The target was a DUF1971 domain-containing protein from Sphingomonadales, and the sequence used may represent a single domain of it. The binder was a nanobody (VHH).

Target sequence: MSDPAALPASAAPYRKIGPFDATTLPSGLRAEHRLKEDVWGKLELLEGSVDFVWDDGRTANRHRLTTGNIQWVTPTTPHHLEVSAPFRLTIEFWK

Starting nanobody: QVQLQESGGGLVQAGGSLRLSCAASGTKRTILRSGWYRQAPGKEREFVAAIIQYGYIRYADSVKGRFTISRDNAKNTVYLQMNSLKPEDTAVYYCAVDVPSGDIIDDDEYWGQGTQVTVSS

In silico complex, binder last:
């Protein structure tokens, strides 16, 4: 149920960063940003919670992620993270 | 700047073999992913094969079992061994690499100029 829309069958993970917590999370992830064309992100919540926010104008744009949740990020789509609780998460980049 | 030089293309009869090379220069950064793509006249560029820093290898279904991607880290070179070539493999073949930028959430992508592979029947 966590398959991303439009991820090509040929895509594979090529970079993994983290795990991060509130003190190590890069500040750019808390500001609006987007992935390059043809790059998908896979954000996995290992512990705790974080809010994932789409910044592309869609309705229902905020998602609370908790332990075990996976959020896929599509190419070129603006988004950011909001931190209000302890957490640990990892990010993979797929192409 | 990273520079990619493809070589090894040419004219070959169906059933033959070619080995493409893609030599990367101009960087000491770790290459995260090296990929081969191809584009035939009038068609969109398509994925052929990729090899990833930690050893994952992916192939397009159309080449699986016939093509083999490999890497020589000492030479910063990726290879594509193409066996049992068919006329439909005729295309310009491009290599591309992804390397870390300075930004943890971004990568730099570089492309070669391409090498022609022509498979005659």
């Amino acid at each position: 149920m966590s398959d991303p829309a439009a991820l090509p069958a040929s895509a594979a993970p090529y970079r993994k960063i983290g795990p991060f917590d509130a003190t190590t999370l890069p500040s750019g992830l808390r500001a609006e940003h987007r992935l390059k064309e043809d790059v998908w992100g896979k954000l996995e919540l290992l512990e705790g919670s974080v809010d994932f926010v789409w910044d592309d104008g869609r309705t229902a744009n905020r998602h609370r992620l908790t332990t075990g949740n996976i959020q896929w990020v599509t190419p070129t789509t603006p988004h950011h993270l909001e931190v209000s609780a302890p957490f640990r998460l990892t990010i993979e980049f797929w192409k | 700047q990273v520079q990619l030089q493809e070589s090894g293309g040419g004219l070959v009869q169906a059933g033959g073999s070619l080995r493409l090379s893609c030599a990367a220069s101009g960087t000491k950064r770790t290459i995260l992913r090296s990929g081969w793509y191809r584009q035939a006249p009038g068609k969109e560029r398509e994925f052929v094969a990729a090899i990833i820093q930690y050893g994952y290898i992916r192939y397009a279904d159309s080449v699986k079992g016939r093509f083999t991607i490999s890497r020589d880290n000492a030479k910063n070179t990726v290879y594509l061994q193409m066996n049992s070539l068919k006329p439909e493999d005729t295309a310009v073949y491009y290599c591309a690499v992804d390397v870390p930028s300075g930004d943890i959430i971004d990568d730099d992508e570089y492309w070669g100029q391409g090498t022609q592979v022509t498979v005659s029947s």

The site on the target comprised strand residues A12 through I17, F93 and K95, helical residues G28 and L29, and loop residues A9, S10, A11, F20, P26 and K36. Numbering runs sequentially along each chain, without an antibody numbering scheme.

All structures, and every judgment that a mutation raised, lowered or preserved binding, were computed rather than measured. Each variant put one mutation into the incumbent, the best design up to that point. The first incumbent was the starting nanobody, which could not be placed on the target with confidence.

## Variant 1

For E to L at position 109, in the binder's CDR3, the predicted verdict was weaker binding. The mutation exchanged a negative charge for a hydrophobic branch. Neither design had a reliable pose, so the loss could not be traced to a contact. The starting design remained the incumbent.

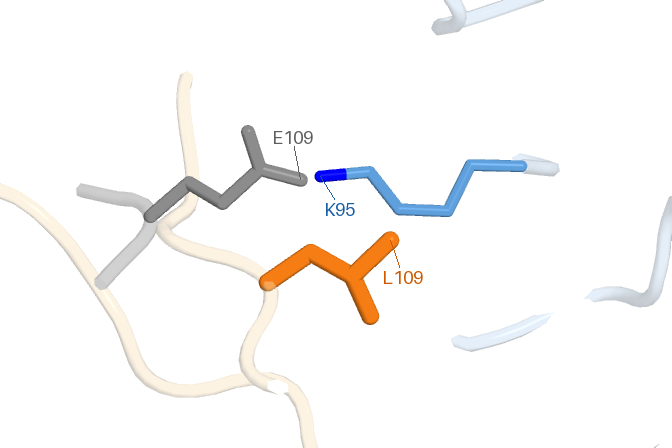
E to L at binder position 109 near target K95, with the old side chain in gray, the new one in orange and the target in blue. Each close-up shows one of several predicted models, with close polar atoms joined by dashes; the text goes by what most predictions agree on, which may be fewer bonds.

## Variant 2

With D to G at position 103, in CDR3, the modelled interface was poorer than the incumbent's. Glycine removes the carboxylate and frees the backbone, which may have loosened the loop. Placement was uncertain before and after, leaving that idea untested. The mutation was dropped.

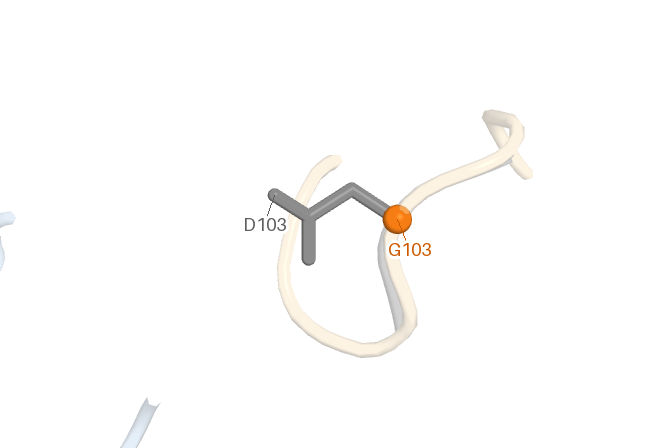
D to G at binder position 103, with no target residue near enough to be drawn.

## Variant 3

With I to L at position 52, in CDR2, the binder was expected to bind less tightly. Leucine keeps the size and hydrophobicity of isoleucine but moves the branch one carbon away from the backbone. Shape may therefore have mattered, although neither model settled well enough to show how. I52 stayed.

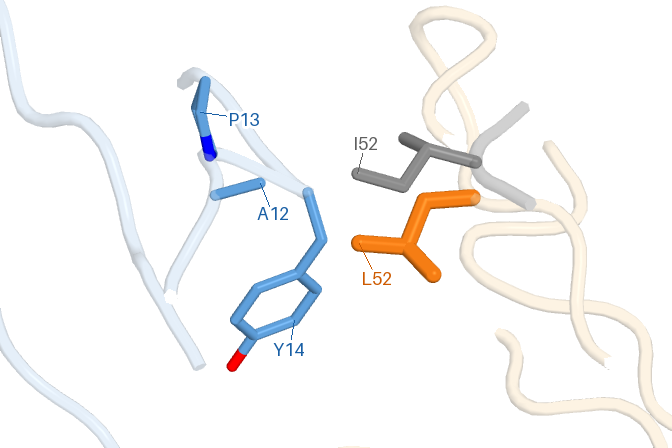
I to L at binder position 52, with target A12, P13 and Y14.

## Variant 4

Versus the incumbent, L to G at position 32, in CDR1, was predicted to bind worse. The mutation removed a whole hydrophobic side chain and added flexibility. Either change could have been costly, and the uncertain poses could not separate them. L32 was retained.

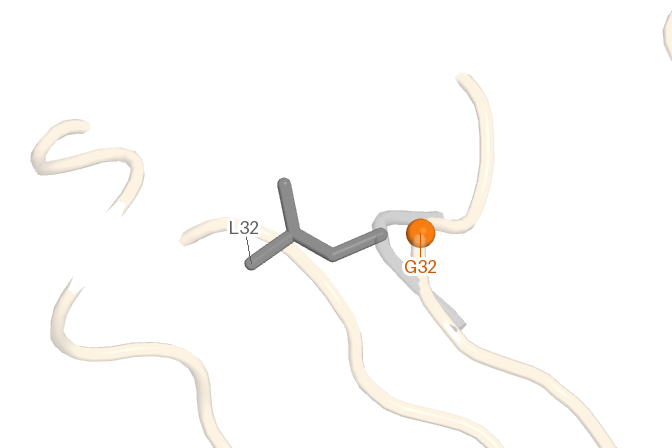
L to G at binder position 32, with the old binder laid onto the new pose and no target residue close enough to be drawn.

## Variant 5

R to H at position 33, in CDR1, pushed predicted binding downward. Histidine is shorter than arginine and usually neutral, so both reach and charge changed. No dependable contacts were available for either residue, and the variant was set aside.

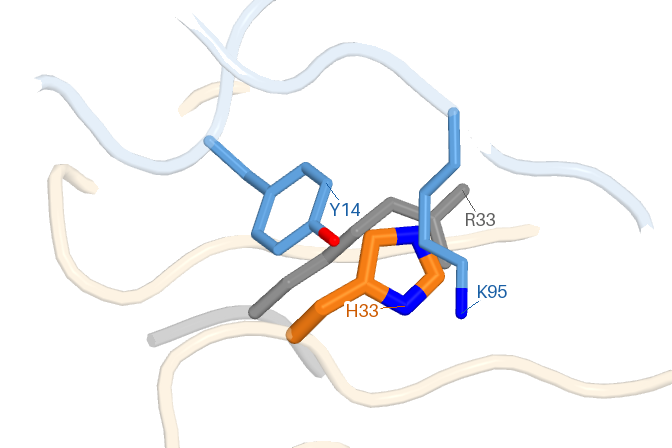
R to H at binder position 33, with target Y14 and K95.

## Variant 6

Once I to D at position 104 was in CDR3, computed affinity was about unchanged. Replacing a hydrophobic residue with an acid is a drastic step, but a tie between two poorly placed designs said little about what the position could tolerate. The incumbent kept I104.

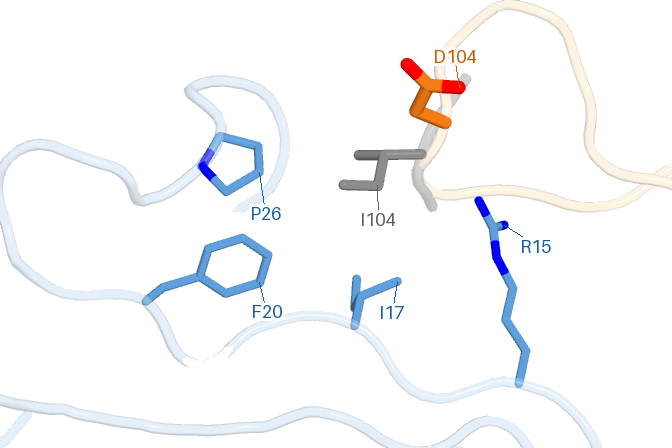
I to D at binder position 104, with target R15, I17, F20 and P26.

## Variant 7

For D to F at position 108, in CDR3, the predicted verdict was roughly steady binding. An aromatic ring replaced a small acid with no evident gain or penalty, and the pose remained unresolved. The mutation was not adopted.

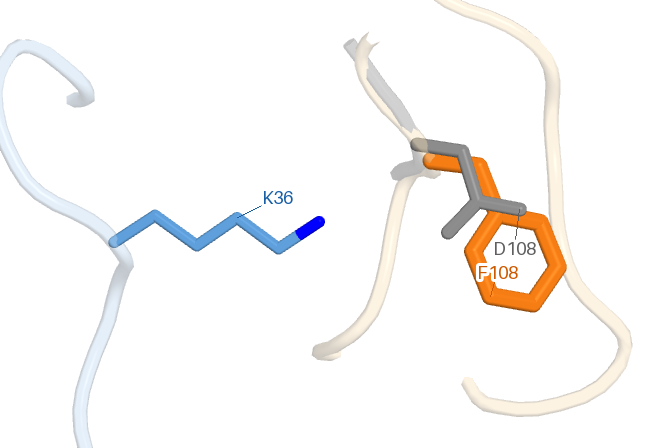
D to F at binder position 108, with target K36.

## Variant 8

With D to G at position 108, the modelled interface fell below the incumbent's. Phenylalanine had removed the same charge without a penalty, so the extra backbone freedom of glycine seemed the likelier cause. There was no trustworthy pose to check this against. The starting design still stood.

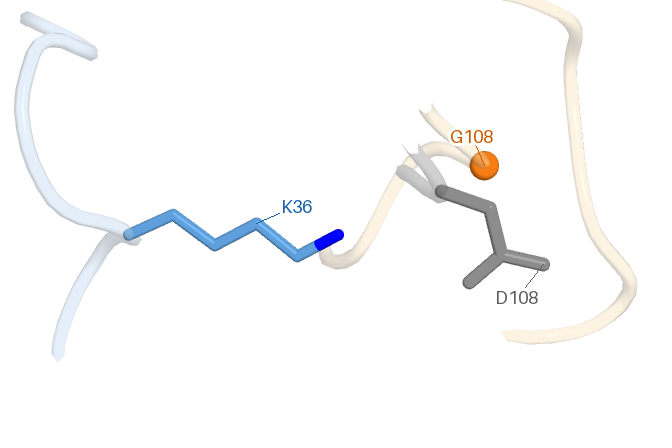
D to G at binder position 108, with target K36.

## Variant 9

With Y to V at position 56, in CDR2, the binder was expected to bind more tightly. The design now took a definite pose, yet V56 made no consistent contact with the target, so its own contacts did not explain the gain. Removing the bulky ring may have let the rest of the binding surface settle. This variant became the incumbent.

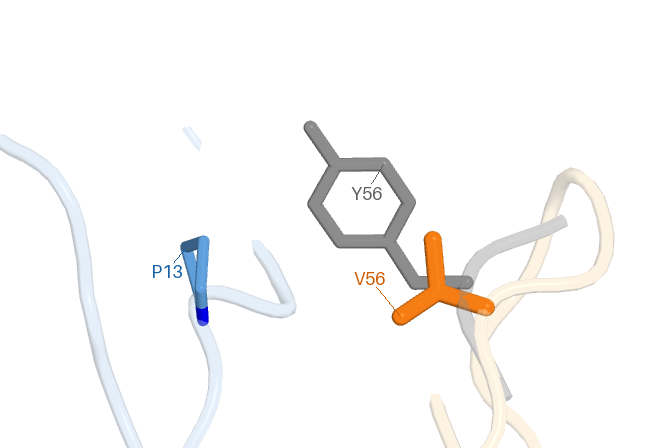
Y to V at binder position 56, with target P13.

## Variant 10

Versus the V56 incumbent, R to S at position 33 was predicted to bind far worse. Binder R33 had packed against target Y14 and K95, despite sitting close to the like charge of K95. With serine, the pose was no longer reliable.

Histidine had also fared worse here, suggesting that arginine's long packing surface outweighed any repulsion. R33 was kept.

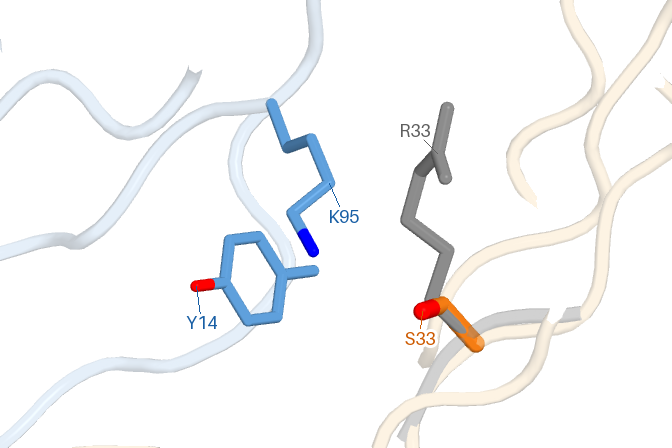
R to S at binder position 33, with the variant laid onto the earlier design's pose beside target Y14 and K95.

## Variant 11

Y to L at position 59, in CDR2, left predicted binding about where it was. Neither residue made a lasting contact with the target, consistent with a position outside the interface. The incumbent was unchanged.

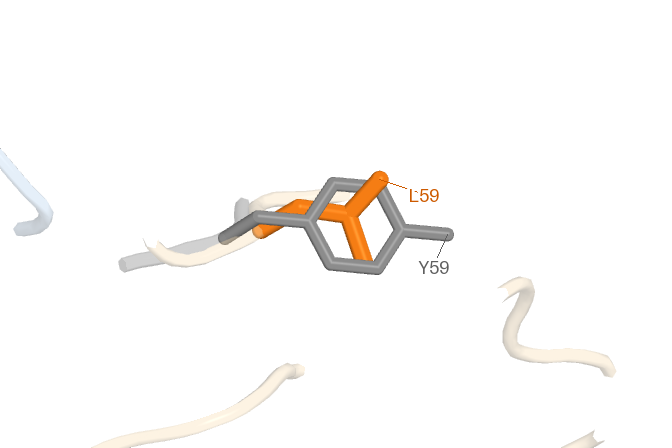
Y to L at binder position 59, with no target residue within drawing range.

## Variant 12

Once D to E at position 98 was in CDR3, computed affinity was much lower. Binder D98 had packed against target K95 and formed a salt bridge with it, whereas the glutamate variant could not be placed confidently. The charge was the same, so the extra methylene probably mispositioned the carboxylate or crowded its neighbors. D98 stayed.

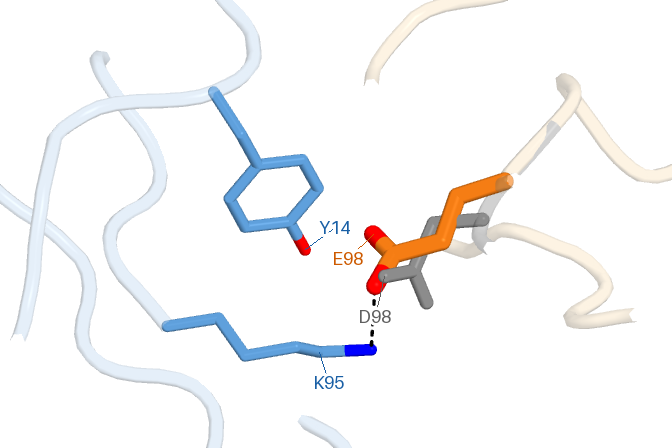
D to E at binder position 98, with target Y14 and K95.

## Variant 13

For I to L at position 105, in CDR3, the predicted verdict was greatly improved binding. Isoleucine had rested on target L29 and H33. Leucine kept L29, gave up H33 and reached P26 and G28.

Moving the branch outward apparently gave a closer fit to this nonpolar patch, where the target's glycine leaves room for a side chain to approach the helix. The variant, carrying V56 and L105, became the incumbent.

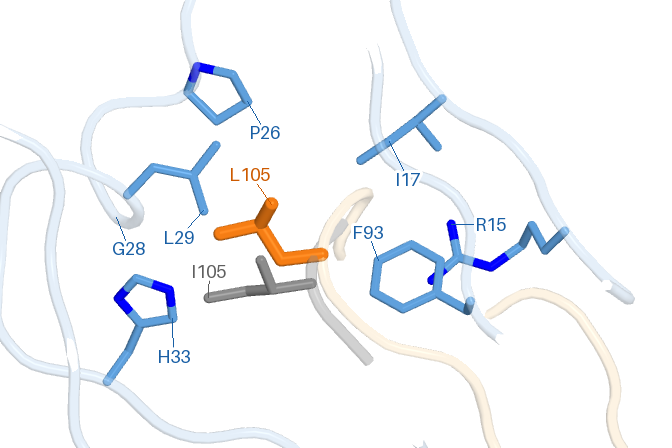
I to L at binder position 105, with target residues including P26, G28, L29 and H33.

## Variant 14

With R to L at position 58, in CDR2, the modelled interface was far poorer than the incumbent's. Binder R58 had lain against target S10 and A12, while leucine touched only A12. The small residues of this stretch leave its backbone accessible, which plausibly suited a long side chain with a polar tip. The mutation was discarded.

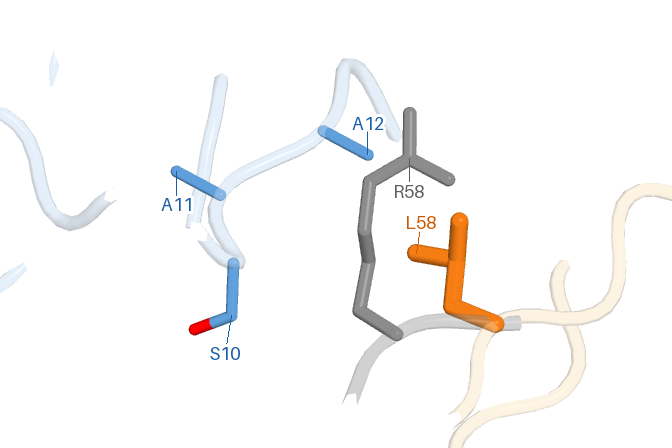
R to L at binder position 58, with target S10, A11 and A12.

## Variant 15

With I to T at position 52, the binder was expected to bind more tightly. Isoleucine had packed against target A12 and Y14. Threonine kept both, added packing on P13 and made a hydrogen bond to the P13 backbone. Elsewhere, binder R33 gained a hydrogen bond to the backbone of target K95, and binder Y54 gained packing on target P13 and Y14.

Threonine retains the branch near the backbone that leucine had lacked, while being smaller and offering a hydroxyl. That combination probably seated CDR2 more closely on the target strand. T52 joined V56 and L105 in the new incumbent.

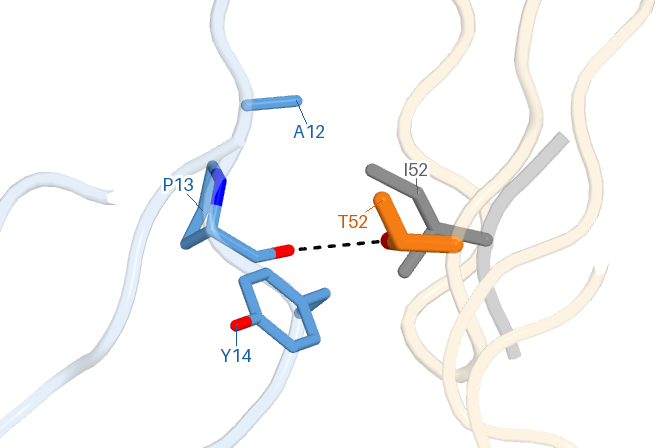
I to T at binder position 52, with target A12, P13 and Y14.

## Variant 16

Versus the incumbent, D to Y at position 106, in CDR3, was predicted to bind about equally well. Binder D106 had formed a salt bridge with target K36 and a hydrogen bond from its own backbone to target R15. Tyrosine instead packed against K36 and hydrogen-bonded to the backbone of target R34, while binder L105 lost its contact with P26. Gains and losses appeared to cancel, and D106 was retained.

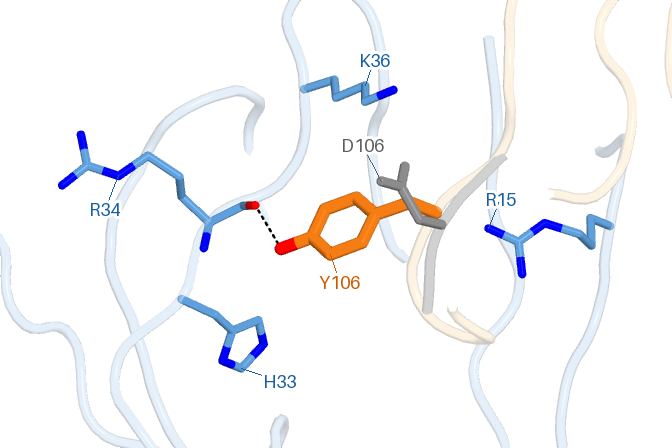
D to Y at binder position 106, with target R15, H33, R34 and K36.

## The best design

Variant 15 was the best overall, carrying Y to V at position 56, I to L at position 105 and I to T at position 52. It had a confidently modelled interface and was predicted to bind far better than the start.

Final nanobody: QVQLQESGGGLVQAGGSLRLSCAASGTKRTILRSGWYRQAPGKEREFVAAITQYGVIRYADSVKGRFTISRDNAKNTVYLQMNSLKPEDTAVYYCAVDVPSGDILDDDEYWGQGTQVTVSS

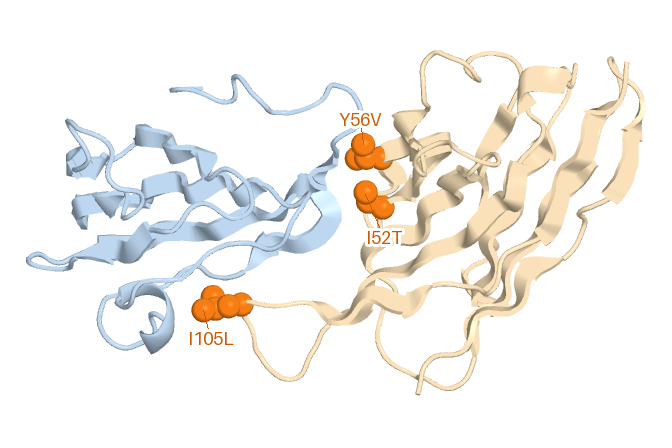
The whole final complex, with the target in pale blue, the binder in pale orange and the side chains that differ from the start as orange spheres.

## What the predictions favored

Along target residues A9 to K16, the predictions favored close packing combined with hydrogen bonds to the target backbone. Binder T52, Q53 and Y54 bonded to the backbone at P13, Y14 and K16, respectively, and R58 did so at A9 and A11. Binder L32 covered target Y14 and R15, framework F47 touched S10, and V56 came to rest on A12 and P13. Compact branched residues suited positions 52 and 56, while position 58 preferred arginine to leucine.

The target's basic residues were met by acids. Binder D98 and E109 formed salt bridges with K95, D106 with K36, and D107 with R15. Length mattered at position 98, which favored aspartate, whereas position 106 also accepted tyrosine. Charge was not the only guide, since binder R33 was favored beside target K95 and Y14.

The nonpolar patch took aliphatic side chains. Binder L105 fitted target P26, G28 and L29, and gave the largest predicted gain of any single mutation. Binder I104 packed on I17, F20 and P26, although it was varied only while the pose was uncertain.

The predictions argued most strongly against serine at binder position 33, glutamate at 98 and leucine at 58. With less structural support, they also disfavored histidine at 33, leucine at 52 or 109, and glycine at 32, 103 or 108.